# Shaping a nanobody against MazF

A proline in a surface loop, beside a helix bearing acidic side chains, marks this site on MazF, a bacterial toxin.

Target sequence: MSRAVLDQGDIVWINFDPQKGHEQKGRRPAVVLSNADANRLLNTRAILCPISNTDKGIPTQPKLDGRTKTQGVVLCDQVRTVDIVARKAEFIEVMPRDILLEVSDIVYSFIEPL

Starting nanobody: QVQLQESGGGLVQAGGSLRLSCATSTHRRRPLMTAWFRQAPGKEREFVAVLTRTGSYTDYANSVKNRFTISRDNAKNTVYLQMNSLKPEDTAVYYCAATFRVLFIFPEELFDNWGQGTQVTVSS

Folding the sequences together gives this model.
């Protein structure tokens, strides 16, 4: 796990709840949605969506498939900006392009003016 | 724009099967959801089935659950409706529709793009 700069589509381990003594309990996979230009401006932060093993069967949760070691659904409604250095983000793998594009378009649809 | 073209309709006996196709062509963005609706003579257009772009979410009207299956072809921009155990009350014009929104309920007015329809007739 040695990627110095996170890029859009990277699946990472990250601690969303960095309470002392609970680092493993708070660690979850997440996908980076912010692109390279945004990441340079965000410095130590990135825009992510968590990935959950709990599949609620709703349309905002695209499923990962056998192309990744990471399993679960992407929680597009839980997009957030987090400090990836402070939360000790660790690269896992890259999300397949088609799933990434669906995730990105779902998030966009939440903020697209109607 | 999104252009939608249905095919595969026809006449079939009750208990039979039919597969409808919806070919999708688009300039840039692909729809997030594609759905089938149907309209019987003298009735309002009603929701039948929907799926998301990658197919990870599907939903069905109660009247067609376990008889109809919506799917897509990974190699093509085509959505299918496999209709099994057909009944006379399934007789209708079937429409393909698409939206760039993520929906949890499927009223027809929330779908922006429509095909021209294909007739399905189920005889006794």
């Amino acid at each position: 796990m040695s990627r110095a700069v996170l890029d859009q589509g990277d699946i990472v381990w990250i601690n969303f709840d960095p309470q002392k003594g609970h680092e493993q309990k708070g660690r979850r996979p997440a996908v980076v949605l912010s692109n390279a230009d945004a990441n340079r401006l965000l410095n130590t932060r990135a825009i992510l969506c968590p990935i959950s093993n709990t599949d609620k069967g709703i349309p905002t949760q695209p499923k990962l498939d056998g192309r990744t070691k990471t399993q679960g659904v992407v929680l597009c409604d839980q997009v957030r900006t987090v400090d990836i250095v402070a939360r000790k983000a660790e690269f896992i793998e890259v999300m397949p392009r088609d799933i990434l594009l669906e995730v990105s378009d779902i998030v966009y649809s939440f903020i697209e003016p109607l | 724009q999104v252009q939608l073209q249905e095919s595969g309709g026809g006449l079939v006996q009750a208990g039979g099967s039919l597969r409808l196709s919806c070919a999708t062509s688009t300039h840039r963005r692909r729809p997030l959801m594609t759905a089938w609706f149907r309209q019987a003579p003298g009735k309002e257009r009603e929701f039948v089935a929907v799926l998301t772009r990658t197919g990870s979410y599907t939903d069905y009207a109660n009247s067609v659950k376990n008889r109809f299956t919506i799917s897509r072809d990974n190699a093509k921009n085509t959505v299918y409706l496999q209709m099994n155990s057909l009944k006379p009350e399934d007789t209708a014009v079937y429409y393909c529709a698409a939206t760039f929104r993520v929906l949890f309920i499927f009223p027809e007015e929330l779908f922006d793009n429509w095909g021209q329809g294909t007739q399905v007739t189920v005889s006794s």

Numbering runs sequentially along each chain, without an antibody scheme. All structures and binding effects are computed and would need confirming by experiment. Each step makes replacements in the reference, the best design so far, which stays unless a variant beats it.

## Step 1

R53Q + Y57F + F100K: stronger binder, weaker binder, or no change? In CDR2, Arg53 forms a salt bridge with target Asp105, and Tyr57 lies against target Gly57, Ile58 and Pro59. Phe100 in CDR3 grazes target Ser109.

Stronger, by prediction, and this becomes the reference. Gln53 hydrogen-bonds to Asp105, Phe57 keeps the loop contacts, and Lys100 stays marginal. The aspartate apparently accepts a neutral partner, but no single replacement can take the credit.

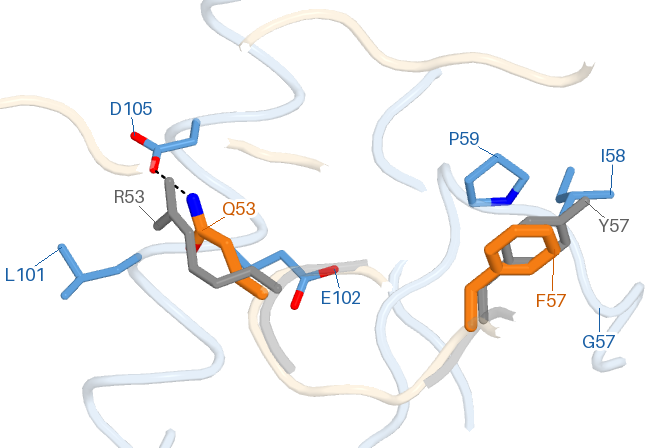
Y57F and R53Q near target Pro59, Glu102 and Asp105, with old side chains gray, new ones orange and target residues blue. Here and below, any dashes link polar atoms that lie close in one sampled model; the description keeps to bonds found in a majority of the models.

## Step 2

Does T54S + K100R improve, impair or maintain binding? Binder Thr54 hydrogen-bonds to target Glu102 and nestles against it and Ile99. Lys100 only brushes the target.

It likely impairs predicted binding. Ser54 keeps the hydrogen bonds but loses the packing, while Arg100 gains a salt bridge to target Glu112. Threonine's methyl group may matter more than that ion pair.

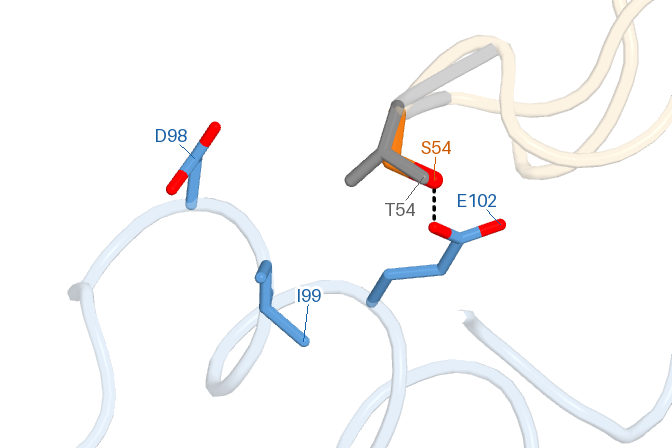
T54S beside target Asp98, Ile99 and Glu102.

## Step 3

Is R29N + T52R + T54F worse than the reference? Arg29 in CDR1 touches target Asp105, Tyr108 and Glu112. Thr52 skims target Pro59 and Glu102, and Thr54 bonds to that glutamate.

Yes, it is predicted to be far worse, with no reliable placement on the target. Phenylalanine lacks threonine's hydroxyl, and both bulky CDR2 residues may crowd the interface.

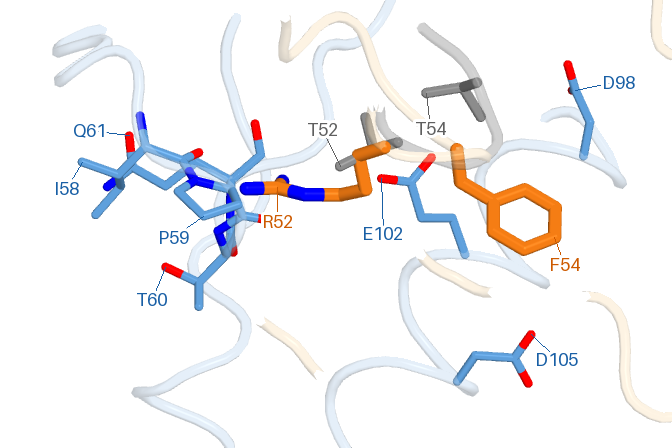
T54F and T52R laid onto the earlier pose, near target Pro59 and Glu102.

## Step 4

Could M33Y + Q53R + V102Y be favourable? Binder Met33 grazes target Pro59, Gln53 meets target Glu102 and Asp105, and Val102 sits against target Pro59 and Ile106.

No, the prediction is strongly unfavourable and the complex uncertain. The tyrosines may be too large for the space around the proline.

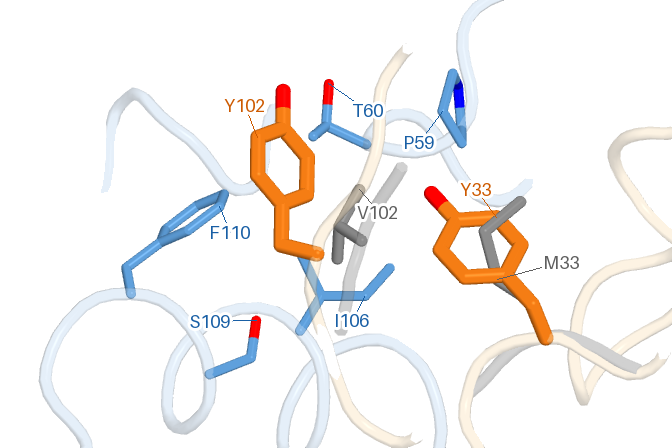
V102Y and M33Y laid onto the earlier pose, near target Pro59 and Ile106.

## Step 5

Is R30F + F104L stronger, weaker or unchanged? Binder Arg30 brushes target Asp105, and Phe104 in CDR3 covers target Ile58 and Pro59.

Predicted binding is about unchanged, so the reference stays. Phe30 remains peripheral, and Leu104 holds Pro59 but loses Ile58. A smaller hydrophobic residue seems adequate here.

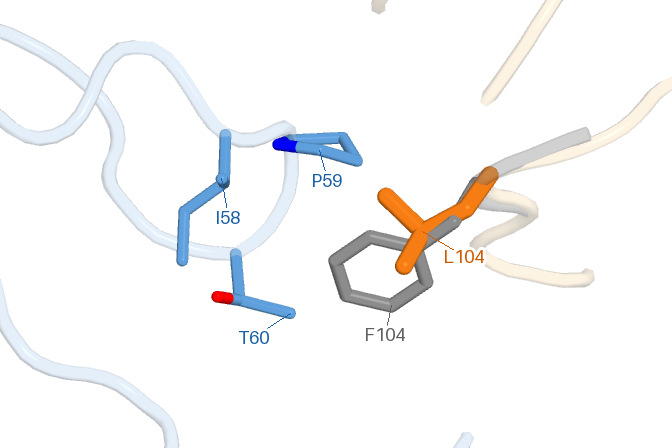
F104L beside target Ile58, Pro59 and Thr60.

## Step 6

How does F57H + F104W affect binding? Both original rings rest on target Ile58 and Pro59, and Phe57 also reaches target Gly57.

It is expected to impair binding. Trp104 preserves its contacts, while His57 hydrogen-bonds to the Gly57 backbone but packs only against Pro59. The loop may favor broad nonpolar cover over a polar bond.

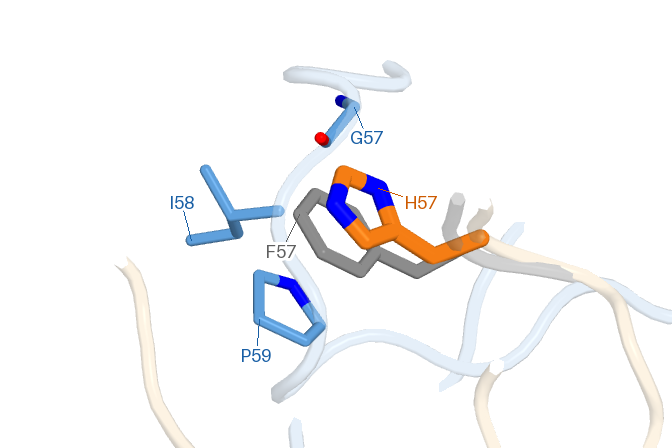
F57H beside target Gly57, Ile58 and Pro59.

## Step 7

Does T52L + F104L fall below the reference? Binder Thr52 lightly touches target Pro59 and Glu102, while Phe104 leans on Ile58 and Pro59.

Yes, far below in prediction, with no dependable pose. Since F104L is tolerated in step 5, the likelier cause is too little room for Leu52.

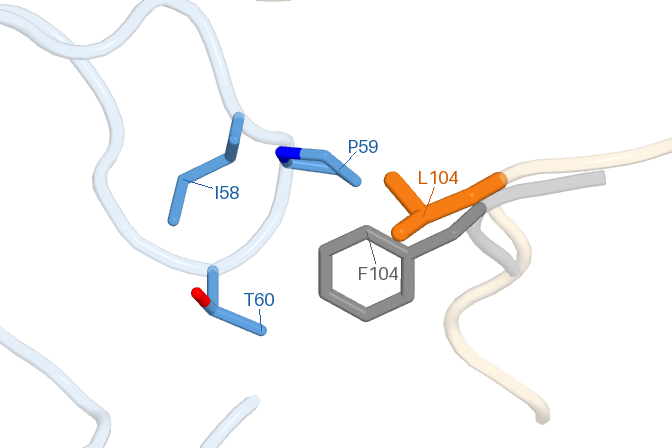
F104L beside target Ile58, Pro59 and Thr60.

## Step 8

Would T52S + F106Y be a favourable change? Binder Thr52 sits at the edge of target Pro59 and Glu102, and Phe106 in CDR3 makes no lasting target contact.

Yes, the prediction is favourable, and both replacements enter the reference. Ser52 just grazes Glu102, Tyr106 stays clear, and binder Gln53 gains a hydrogen bond to the Glu102 backbone. A smaller residue 52 may let CDR2 settle closer.

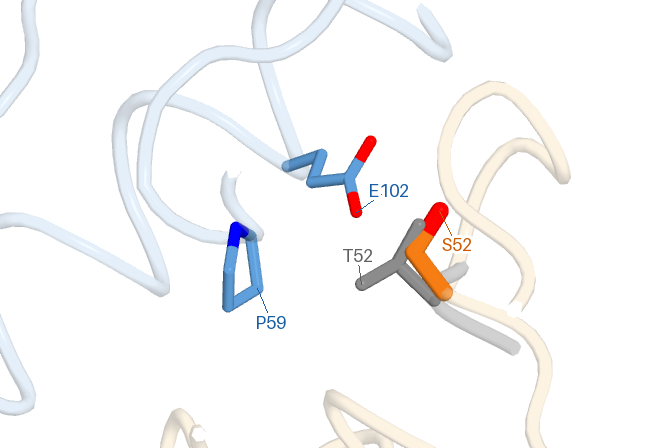
T52S near target Pro59 and Glu102.

## Step 9

Where does R29Y + R101K belong: stronger, weaker or unchanged? Binder Arg29 rests on target Tyr108 and pairs with Glu112. Binder Arg101 has no persistent partner on the target.

It is modelled as stronger and becomes the reference. Neither new residue steadily touches the target, so the contacts do not explain the gain.

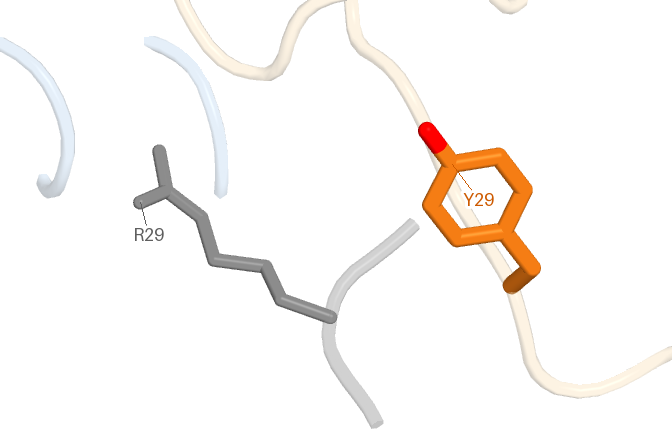
R29Y, with the old binder laid onto the new pose and no target residue close enough to draw.

## Step 10

Will S56Q + L103M + F104D improve, impair or maintain binding? Binder Ser56 hydrogen-bonds to the backbone of target Lys63. Leu103 skims target Pro59, and Phe104 covers target Ile58, Pro59 and Thr60.

Predicted binding is greatly impaired. Gln56 loses the hydrogen bond, Met103 stays marginal, and Asp104 leaves the target. A carboxylate probably suits this largely nonpolar patch poorly, though the lost bond may also count.

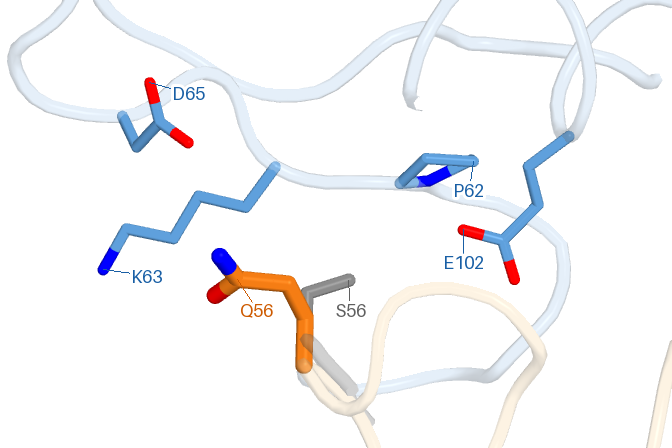
S56Q near target Pro62 and Lys63.

## Step 11

Is Q53R + L103I a poorer binder than the reference? Binder Gln53 hydrogen-bonds to target Glu102 and Asp105, while Leu103 grazes Pro59.

Yes, much poorer by prediction. Yet Arg53 forms a salt bridge with Asp105 and bonds to the target Leu101 backbone, and Ile103 still grazes Pro59. These contacts leave the drop unexplained.

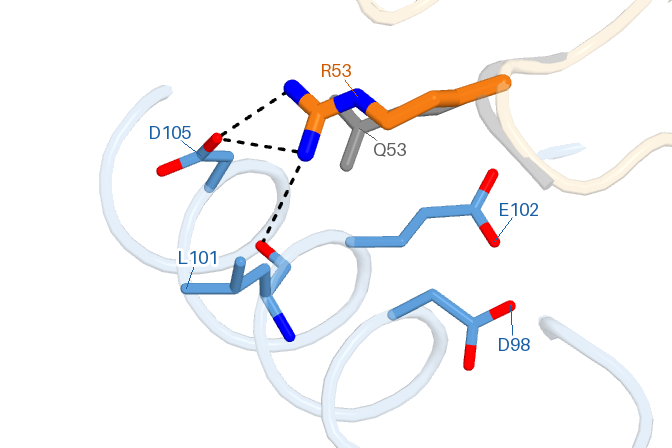
Q53R among target Leu101, Glu102 and Asp105.

## Step 12

Might T54L + F104Y be favourable? Binder Thr54 fits against target Ile99 and bonds to Glu102, and Phe104 lies on target Ile58, Pro59 and Thr60.

No, it is computed to be very unfavourable, without a trustworthy pose. Leucine removes a hydrogen-bonding hydroxyl, while tyrosine adds one at a greasy contact. Either could be responsible.

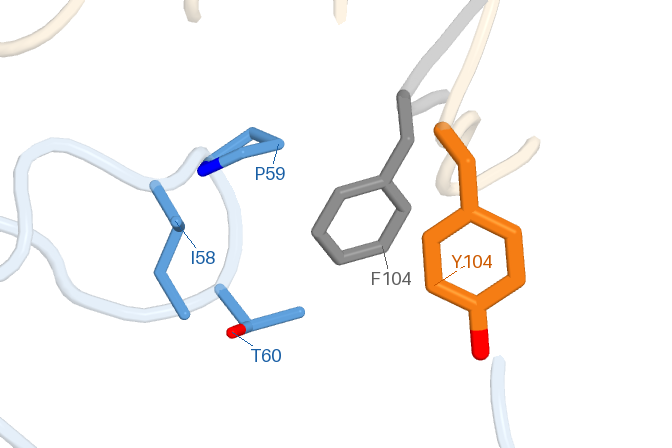
F104Y laid onto the earlier pose, beside target Ile58, Pro59 and Thr60.

## Step 13

Does Q53Y + L103Y give a stronger, weaker or similar binder? Binder Gln53 links target Glu102 and Asp105, and Leu103 brushes Pro59.

A weaker one is predicted. Tyr103 remains peripheral. Tyr53 still packs against Glu102 but loses glutamine's bonds to that residue's backbone and to Asp105, which probably contributes.

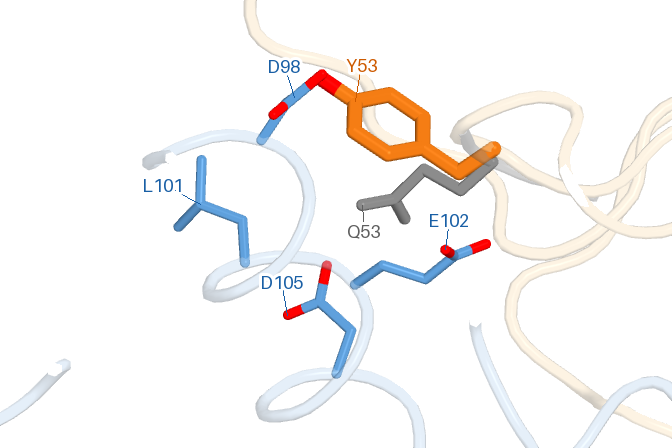
Q53Y beside target Glu102 and Asp105.

## Step 14

What does F57L + L103I + F104K do to binding? Both binder phenylalanines cover the target loop around Ile58 and Pro59, which Leu103 hardly reaches.

It severely impairs modelled binding, and no convincing complex emerges. Removing both rings while adding a charge plausibly undoes the loop's hydrophobic cover.

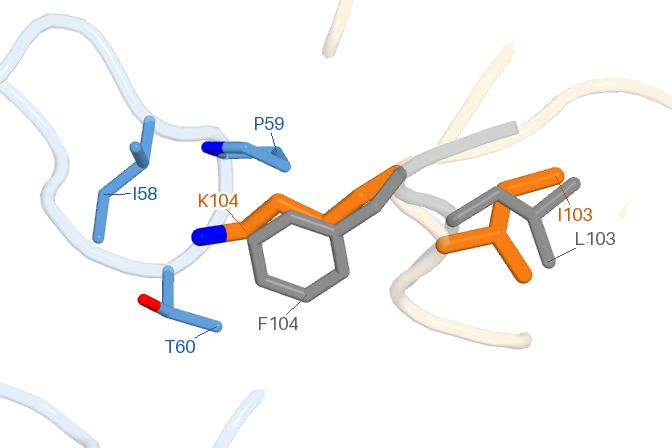
F104K and L103I laid onto the earlier pose, near target Ile58, Pro59 and Thr60.

## Step 15

Is S52D + F57R worse than the reference? Binder Ser52 skims target Glu102, and Phe57 spans target Gly57 to Pro59.

Yes, far worse in prediction, with its placement unresolved. Asp52 may repel the glutamate, and Arg57 puts charge where a nonpolar ring sat.

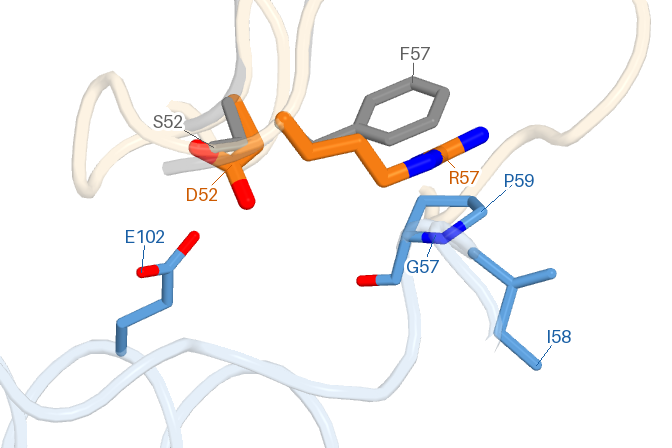
F57R and S52D laid onto the earlier pose, near target Ile58, Pro59 and Glu102.

## Step 16

Could L32K + L103M be a favourable change? Leu32 in CDR1 presses against target Asp105 and Ile106, while Leu103 grazes Pro59.

No, the prediction is heavily unfavourable, with no credible pose. Lysine may be costly to bury against Ile106 despite the nearby aspartate, although a role for Met103 cannot be excluded.

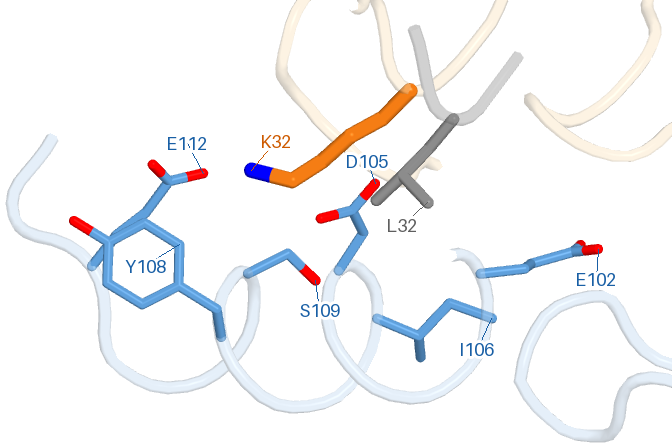
L32K near target Asp105 and Ile106.

## The resulting design

The best design comes from step 9 and carries R29Y + T52S + R53Q + Y57F + F100K + R101K + F106Y. It is predicted to bind far better than the start, with a confidently modelled interface.

Final nanobody: QVQLQESGGGLVQAGGSLRLSCATSTHRYRPLMTAWFRQAPGKEREFVAVLSQTGSFTDYANSVKNRFTISRDNAKNTVYLQMNSLKPEDTAVYYCAATKKVLFIYPEELFDNWGQGTQVTVSS

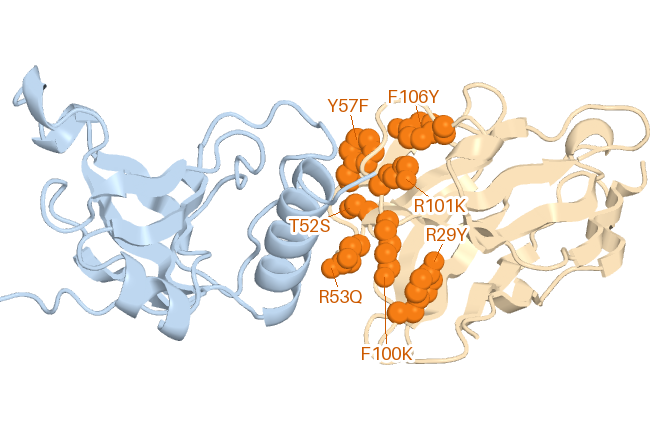
The final complex, with the target pale blue, the binder pale orange and side chains that differ from the start as orange spheres.

## What this target wants

The predictions favor nonpolar cover around target Pro59, supplied by binder Met33, Phe57, Val102 and Phe104, with leucine apparently tolerated at 104. Binder Leu32 and Val102 extend that cover to target Ile106.

Along the acidic helix, they favor neutral hydrogen bonders: binder Gln53 for target Glu102 and Asp105, and Thr54 for Glu102, with its methyl group available to pack against Ile99. Binder Ser56 holds the target Lys63 backbone, Arg30 pairs with Asp105, and position 52 does best small and uncharged.

Because replacements come in groups, the warnings are inferences. The predictions disfavor bulk at binder positions 52, 54 and 102, charge at 32, 57 and 104, and assuming that an extra salt bridge makes a better design.